Designing a minibinder against a DUF1257 domain-containing protein

How does one small protein hold a surface made of both helix and strand? On this DUF1257 domain-containing protein from Paenibacillus, the site mixes small hydrophobic side chains, polar groups and exposed backbone. Any polar group a binder covers gives up its water and needs something in return.

The target sequence is: MSHWVEKKTNFVDIETLAEACKLIGLTLTENERARGWNGNSIKAEYVIKLKGKYDIAFIQKDGRWDISADWYDGSVEKAIGKDGNNLKQAYTAAAALKVARAHGHPVEMQRTDNGEIKLVLTVGARG

Our 63-residue starting binder is: MANKIILTIAKVDGRYVLRFNWEDSDPEEVRKFFEELKEAYEETGFSVEVKPTPDLRFEFFID

Predicted starting complex, target first:
């Protein structure tokens, strides 16, 4: 079998996941093949295509979209962090953005020197 | 008199922590946003624990 390794997530809402990908400079695509080790590939409903040798597939289990990828050469980790943690952080931020946008709040996003995501929302204007 | 809510997302002890800070914000607007955000996180499958801080900021623990 291939070197596909799955990482559990709390990614439930695909719209939020797509936004999370955008926040870290990636694009979530639909119904494509994800490249794996030794020329192997898998077809998945959602895929992040990367510039290196390996892509990221999302596999649905118990209502969640778990990460499936080959982590061997570090390119996947560089893209989404160890165990996907940069993407998981971005997903948390994307949920907050969804709420802010539903209320019409202008929002600015910043990444701090220590890797935190800072969202500055303008709310409660007088009138 | 624009009001601002500053939300910082950090990873602390294996959990994602959201810290709310506000400046000159209408307390009712801040509370409304906070409650809606909590609901949104719960709908996305996060387990949410809310801990107010001594400086009147709120921290979510999401994992």
């Amino acid at each position: 079998m291939s070197h596909w390794v799955e990482k559990k997530t709390n990614f439930v809402d695909i719209e939020t996941l797509a936004e999370a990908c955008k926040l870290i400079g990636l694009t979530l695509t639909e119904n494509e093949r994800a490249r794996g080790w030794n020329g192997n590939s898998i077809k998945a409903e959602y895929v992040i295509k990367l510039k290196g040798k390996y892509d990221i597939a999302f596999i649905q289990k118990d209502g969640r979209w778990d990460i499936s990828a080959d982590w061997y050469d570090g390119s996947v980790e560089k893209a989404i962090g160890k165990d996907g943690n940069n993407l998981k952080q971005a997903y948390t931020a994307a949920a907050a953005l969804k709420v802010a946008r539903a209320h019409g709040h202008p929002v600015e996003m910043q990444r701090t020197d220590n890797g935190e995501i800072k969202l500055v929302l303008t709310v409660g204007a007088r009138g | 008199m624009a009001n601002k809510i500053i939300l910082t997302i950090a990873k602390v002890d294996g959990r994602y922590v959201l810290r709310f800070n506000w400046e000159d914000s209408d307390p009712e607007e801040v509370r409304k946003f906070f409650e809606e955000l909590k609901e949104a996180y719960e709908e996305t499958g996060f387990s949410v624990e809310v801990k107010p801080t001594p400086d009147l900021r709120f921290e979510f623990f999401i994992d």

All the structures and binding effects here are computed predictions, and none is measured. Each round makes substitutions in the incumbent, the best design so far. We begin with a binder that the modeling cannot place reliably on the target.

In round one, modeling suggests that with E36S+F46Y the binder gains affinity. It now settles into a defined position. S36, on the binder's helix, hydrogen-bonds to and rests against target H103, while Y46, on its third strand, meets target N10. Both substitutions bring a hydroxyl toward a polar neighbor, though we cannot divide the credit. This becomes the incumbent.

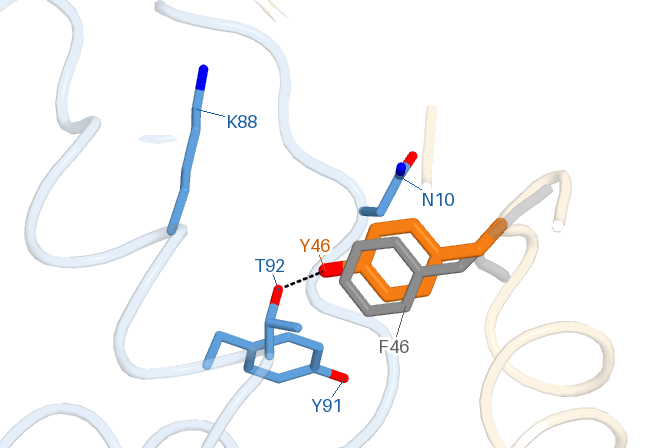
F46Y beside target N10, K88, Y91 and T92, with the old side chain gray, the new one orange and target residues blue. Dashes in these pictures mark polar contacts in a single prediction; the text follows the consensus of the predictions, so the two can differ.

Round two models I9A+A40K, which appears to impair binding severely. In the incumbent, I9 on the binder's first strand leans on target A93 and hydrogen-bonds through its backbone to target Q89 and I117. Helix residue A40 grazes target V99. The variant has no dependable placement, so either the lost hydrophobic bulk or the new charge could be responsible.

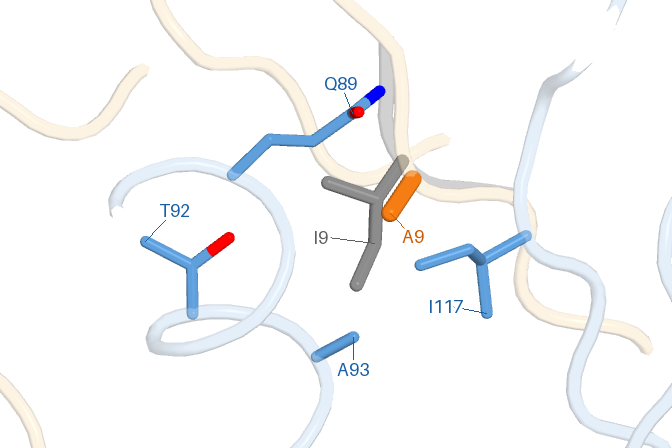
I9A with target Q89, T92, A93 and I117.

Here is the prediction for K32R+L37Y in round three: binding is down. On the binder's helix, K32 only brushes target H103, but L37 sits against target A96 and V99. A tyrosine may be too large for that spot, although the variant's position is too uncertain to show it. We keep the incumbent.

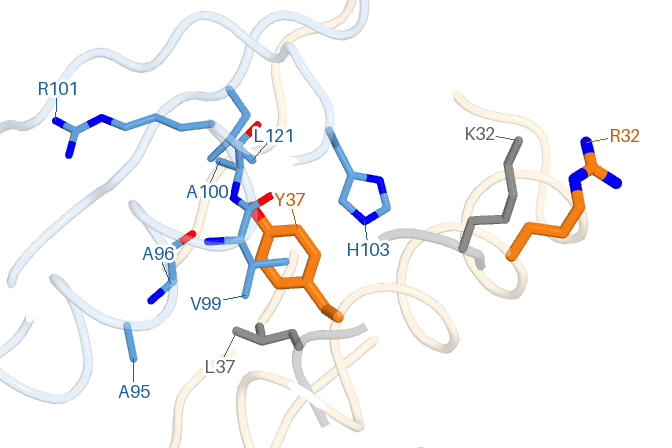
L37Y and K32R, with the variant laid onto the earlier pose, near target A96, V99 and H103.

Round four brings I9A+Y41F, and the predicted consequence for complex formation is a large loss. Again the binder cannot be placed with confidence. Besides shortening residue 9, this pair removes the hydroxyl of binder Y41, a helix residue that hydrogen-bonds to the backbone of target T92 and lies against T92 and A95. Either could matter.

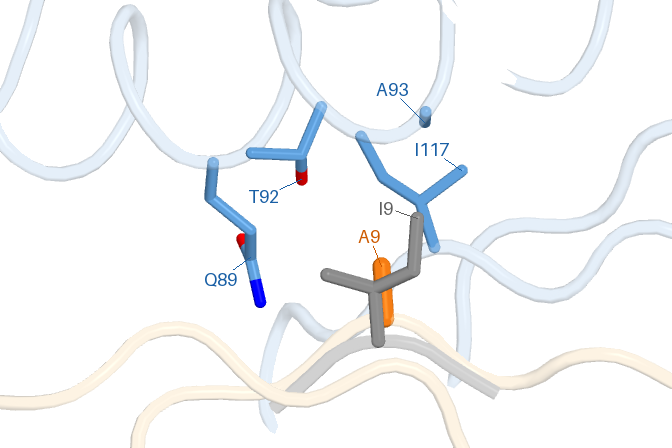
I9A among target Q89, T92, A93 and I117.

In round five, Y16Q+L37A presumably leaves the binder on par with the incumbent. On its second strand, the Y16 ring lying along target K88 and Q89 gives way to a glutamine that hydrogen-bonds to target T92. Meanwhile, A37 loses target A96 and scarcely reaches V99. The new bond may offset the lost packing, or both positions may be tolerant. Neither substitution is kept.

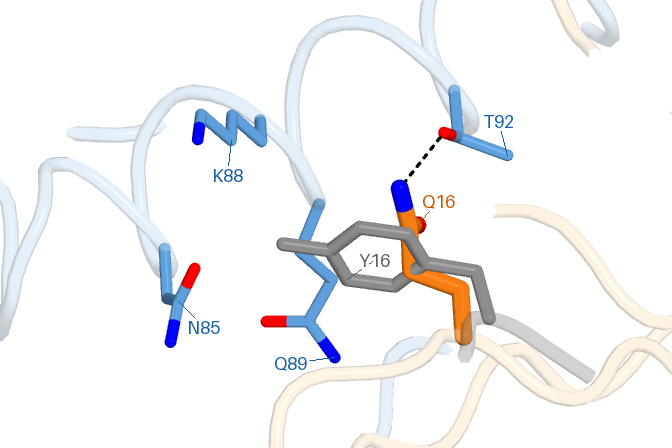
Y16Q with target N85, K88, Q89 and T92.

The computed binding call for R15K, in round six, is a loss. Neither side chain on the binder's second strand makes steady contact with the target, and the charge is unchanged. Elsewhere, binder I9 loses its backbone bond to target Q89, and binder K11 its packing against target N85. The effect seems indirect, and the contacts do not reveal its cause.

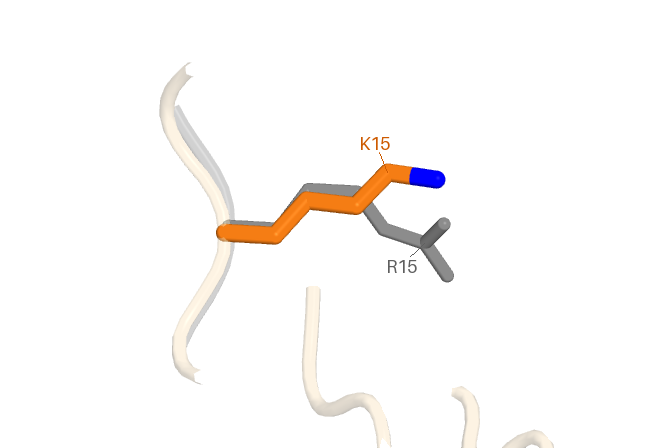
R15K, with no target residue close enough to draw.

In round seven, modeling suggests that F33L raises affinity. The phenylalanine on the binder's helix presses against target V99, A100, H103 and L121, and leucine touches the same residues only lightly. However, binder L7 now reaches target L121, and binder I9 reaches target L119. The smaller side chain plausibly lets the first strand settle closer. F33L is carried forward.

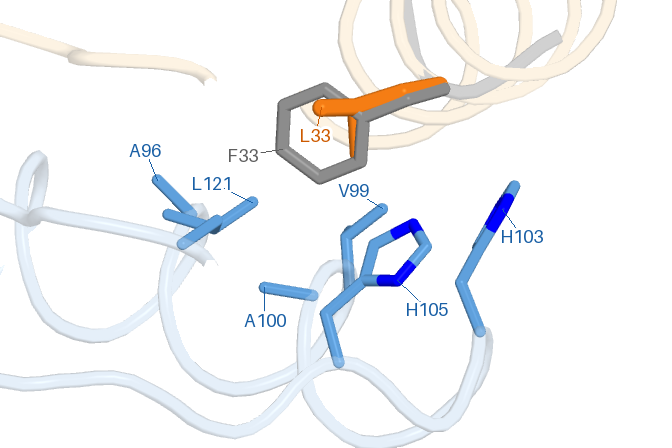
F33L with target V99, A100, H103 and L121.

Round eight models L7M+I9V, which appears to weaken binding. Both sit on the binder's first strand. M7 keeps the leucine's backbone bond to target L119 and its packing with L119 and L121. V9 keeps its backbone bonds but no longer reaches L119. That gap may contribute, although the pair does not isolate it. The incumbent stands.

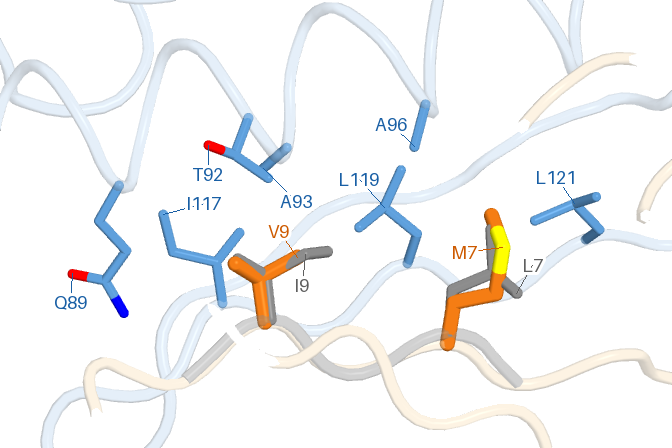
L7M and I9V with target T92, A93, I117, L119 and L121.

For A2N+L7F, in round nine, predicted binding is sharply down. A2, in the binder's opening loop, merely skims target T122 and V123, whereas L7 pairs with target L119 and nestles against L119 and L121. The variant has no reliable placement. The more engaged position is the natural suspect, but this round cannot separate them.

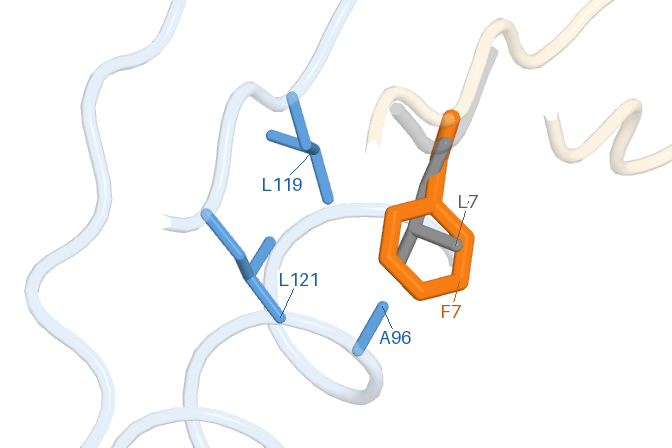
L7F with target A96, L119 and L121.

Round ten tries I6M+L18F, and the modeled result is a large loss. On the binder's first strand, M6 adds target V120 to the existing K118 contact. On the second, residue 18 trades a faint touch on target A96 for one on T92. Binder Y16 gains contacts, but L7 loses target L121, and I9 loses target T92 and L119. The new side chains may be unseating the first strand.

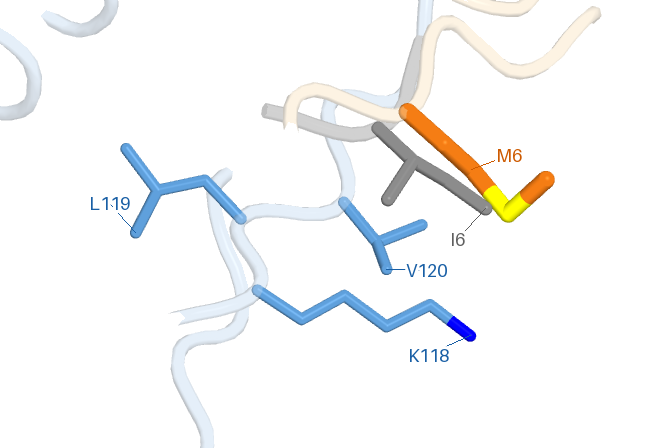
I6M with target K118, L119 and V120.

In round eleven, D26L presumably makes the binder far inferior to the incumbent. This binder loop position has no steady target contact with either residue. Contacts shift elsewhere: binder L33 gains target H105, for example, while I9 loses target L119 and K11 loses target N85 and N86. Aspartate may help shape the loop leading into the helix, but the contacts alone do not explain the loss.

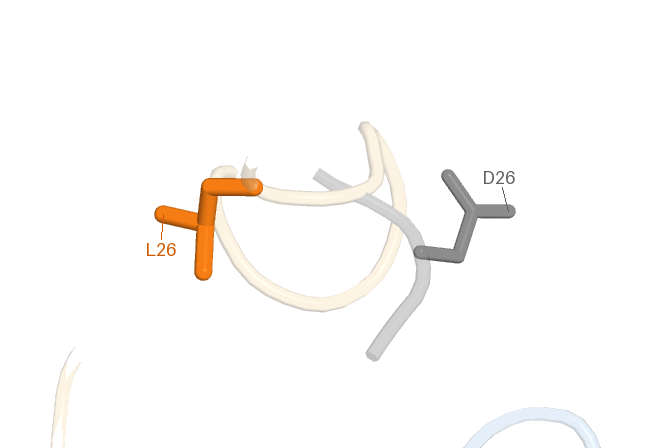
D26L, with the old binder laid onto the new pose and no target residue close enough to draw.

The predicted call for N3W+I6L, in round twelve, is a heavy loss. W3, in the binder's opening loop, keeps the backbone bond to target V123 and adds contact with target A125, and L6 still meets target K118. Yet binder K4 loses its hydrogen bond to target T122, while L7 and I9 lose target L121 and L119, respectively. Extra surface at the tip apparently cannot repay a loosened strand.

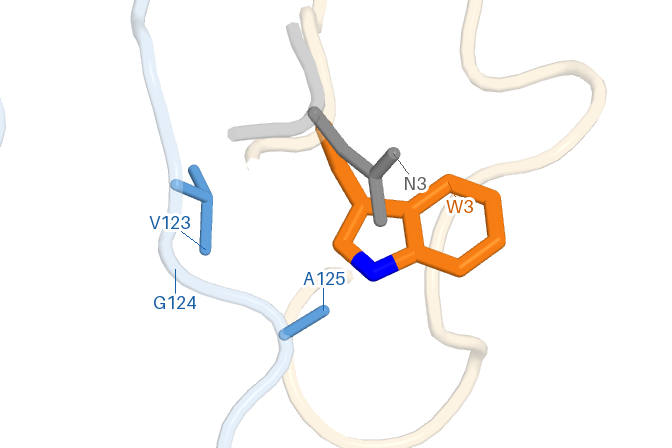
N3W with target V123, G124 and A125.

In round thirteen, modeling suggests that with L7F alone the binder loses much of its affinity. The leucine's backbone bond and packing at target L119 and L121 give way to an uncertain placement. So L7F is damaging without A2N, probably because a rigid ring fits poorly between those leucines.

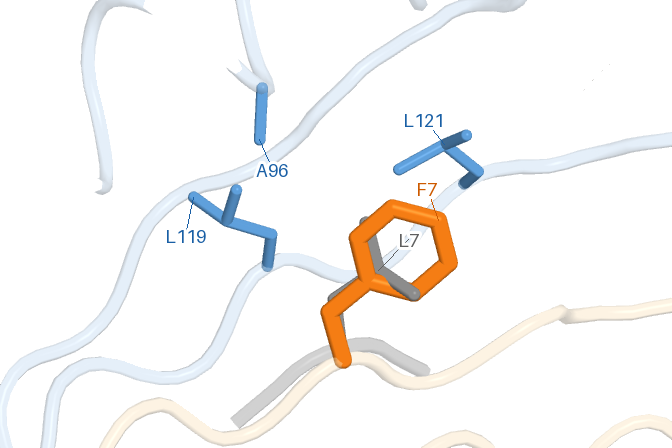
L7F near target A96, L119 and L121.

Round fourteen models K11R+T44L, which appears to enhance binding. R11, on the binder's first strand, retains the contact with target N85 and the hydrogen bond to N86, but stops resting against Q89. L44, on the helix, still meets target V12 and loses a backbone bond to target R64. Binder Y16 and Y46 gain packing against target T92, and Y46 also against target Y91, while some first-strand contacts lapse. Leucine should suit a valine neighbor, but the credit belongs to the pair, and both are kept.

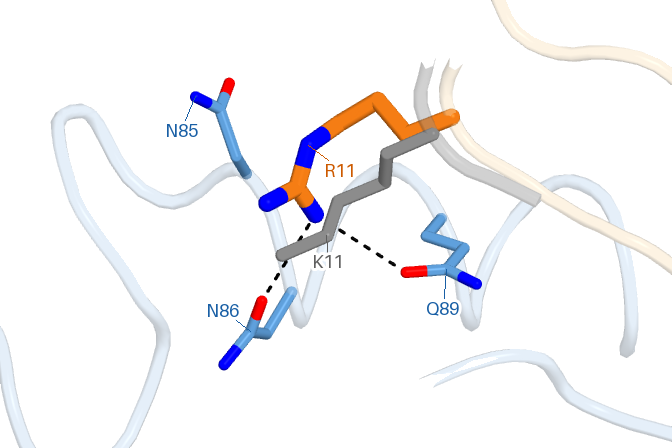
K11R with target N85, N86 and Q89.

Here is the prediction for L7F+D26L in round fifteen: binding is far down. This time F7 has a defined position, keeping the backbone bond and touching both target L119 and L121, while L26 still makes no steady contact. Binder T8 loses target E116, and I9 loses target L119. Each substitution has already hurt alone, and the ring's contacts bring no rescue.

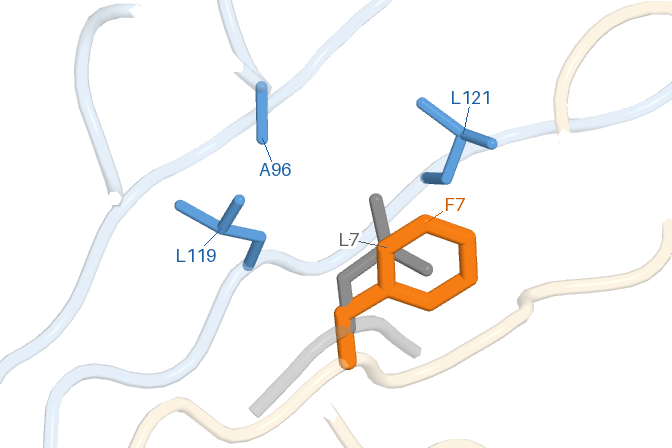
L7F alongside target A96, L119 and L121.

Round sixteen takes Y41F alone, and the computed outcome is a large loss. The ring still lies against target T92 and A95, and even adds A96, but the hydrogen bond to the T92 backbone is gone. Other contacts reshuffle too. Since only a hydroxyl has been removed, that bond probably anchors the binder's helix.

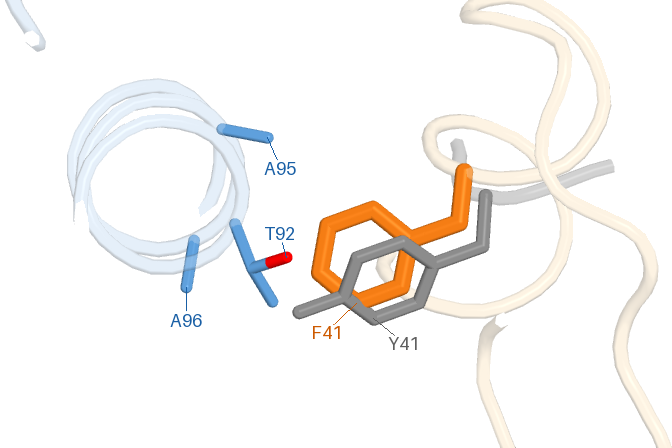
Y41F with target T92, A95 and A96.

In round seventeen, Y16F+K32R presumably leaves the binder level with the incumbent. F16 gives up a hydrogen bond to target N85 but still covers target K88, Q89 and T92. R32 brushes target H103 as lysine does, and binder E29 gains hydrogen bonds to target H103 and H105. This tyrosine hydroxyl seems dispensable, and the tolerance of K32R points toward L37Y as the trouble in round three. The incumbent stays.

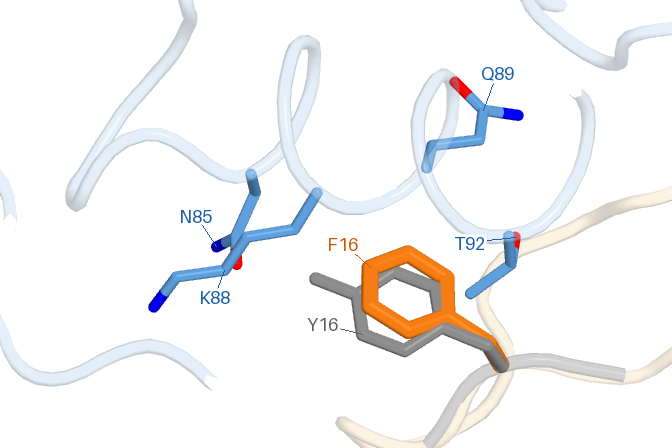
Y16F with target N85, K88, Q89 and T92.

The modeled call for I9A+A10M, in round eighteen, is a gain. A9 loses target L119 but keeps A93 and the backbone bonds to Q89 and I117. Binder M10 lies against target E116, as its alanine did. Binder T8 gains target K118, L18 gains target A96, and R11 bonds to the backbone of target N85, while some contacts go, including binder R19's salt bridge to E116. The strand may be reseating. I9A featured in earlier large losses, so its effect seems to depend on context, and neither substitution earns the credit alone. Both are kept.

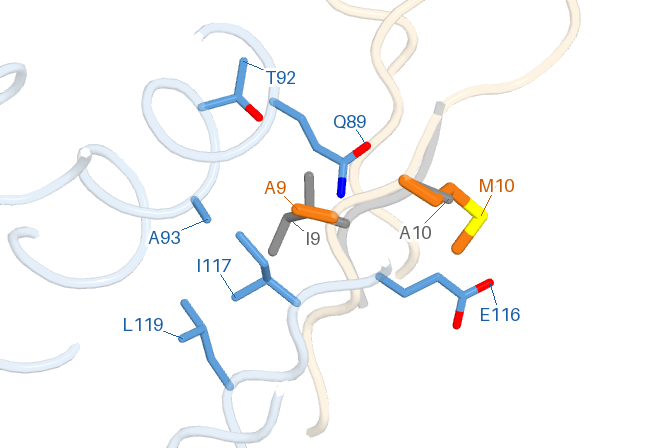
I9A and A10M with target Q89, A93, E116, I117 and L119.

That design is the overall best. It carries E36S+F46Y+F33L+K11R+T44L+I9A+A10M, has a confidently modeled interface, and is predicted to bind far better than the start.

Its sequence is: MANKIILTAMRVDGRYVLRFNWEDSDPEEVRKLFESLKEAYEELGYSVEVKPTPDLRFEFFID

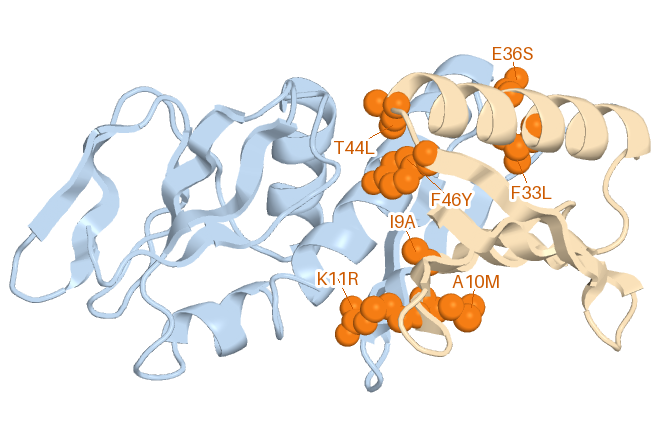
The whole final complex, with the target pale blue, the binder pale orange and side chains that differ from the start as orange spheres.

So what does this target want? The predictions favor a strand paired along its exposed edge, with binder positions 3, 5, 7 and 9 bonding to the backbones of target V123, L121, L119 and I117. They favor leucine at binder position 7, alanine at 9 when accompanied by methionine at 10, and a long hydrogen-bond donor at 11 for target N85, N86 and Q89.

On the binder's helix, they favor leucine over phenylalanine at 33, modest aliphatic bulk at 37, and tyrosine at 41, whose hydroxyl reaches the target T92 backbone. Serine at 36 by target H103, leucine at 44 by target V12 and third-strand tyrosine at 46 by target N10 and Y91 complete the interface, though each arrives as part of a pair. Binder positions 16 and 32 look forgiving.

The predictions argue against phenylalanine at binder positions 7 and 41, against added bulk that unsettles the first strand, and against assuming that binder R15 and D26 are free to change just because they make no steady contact with the target.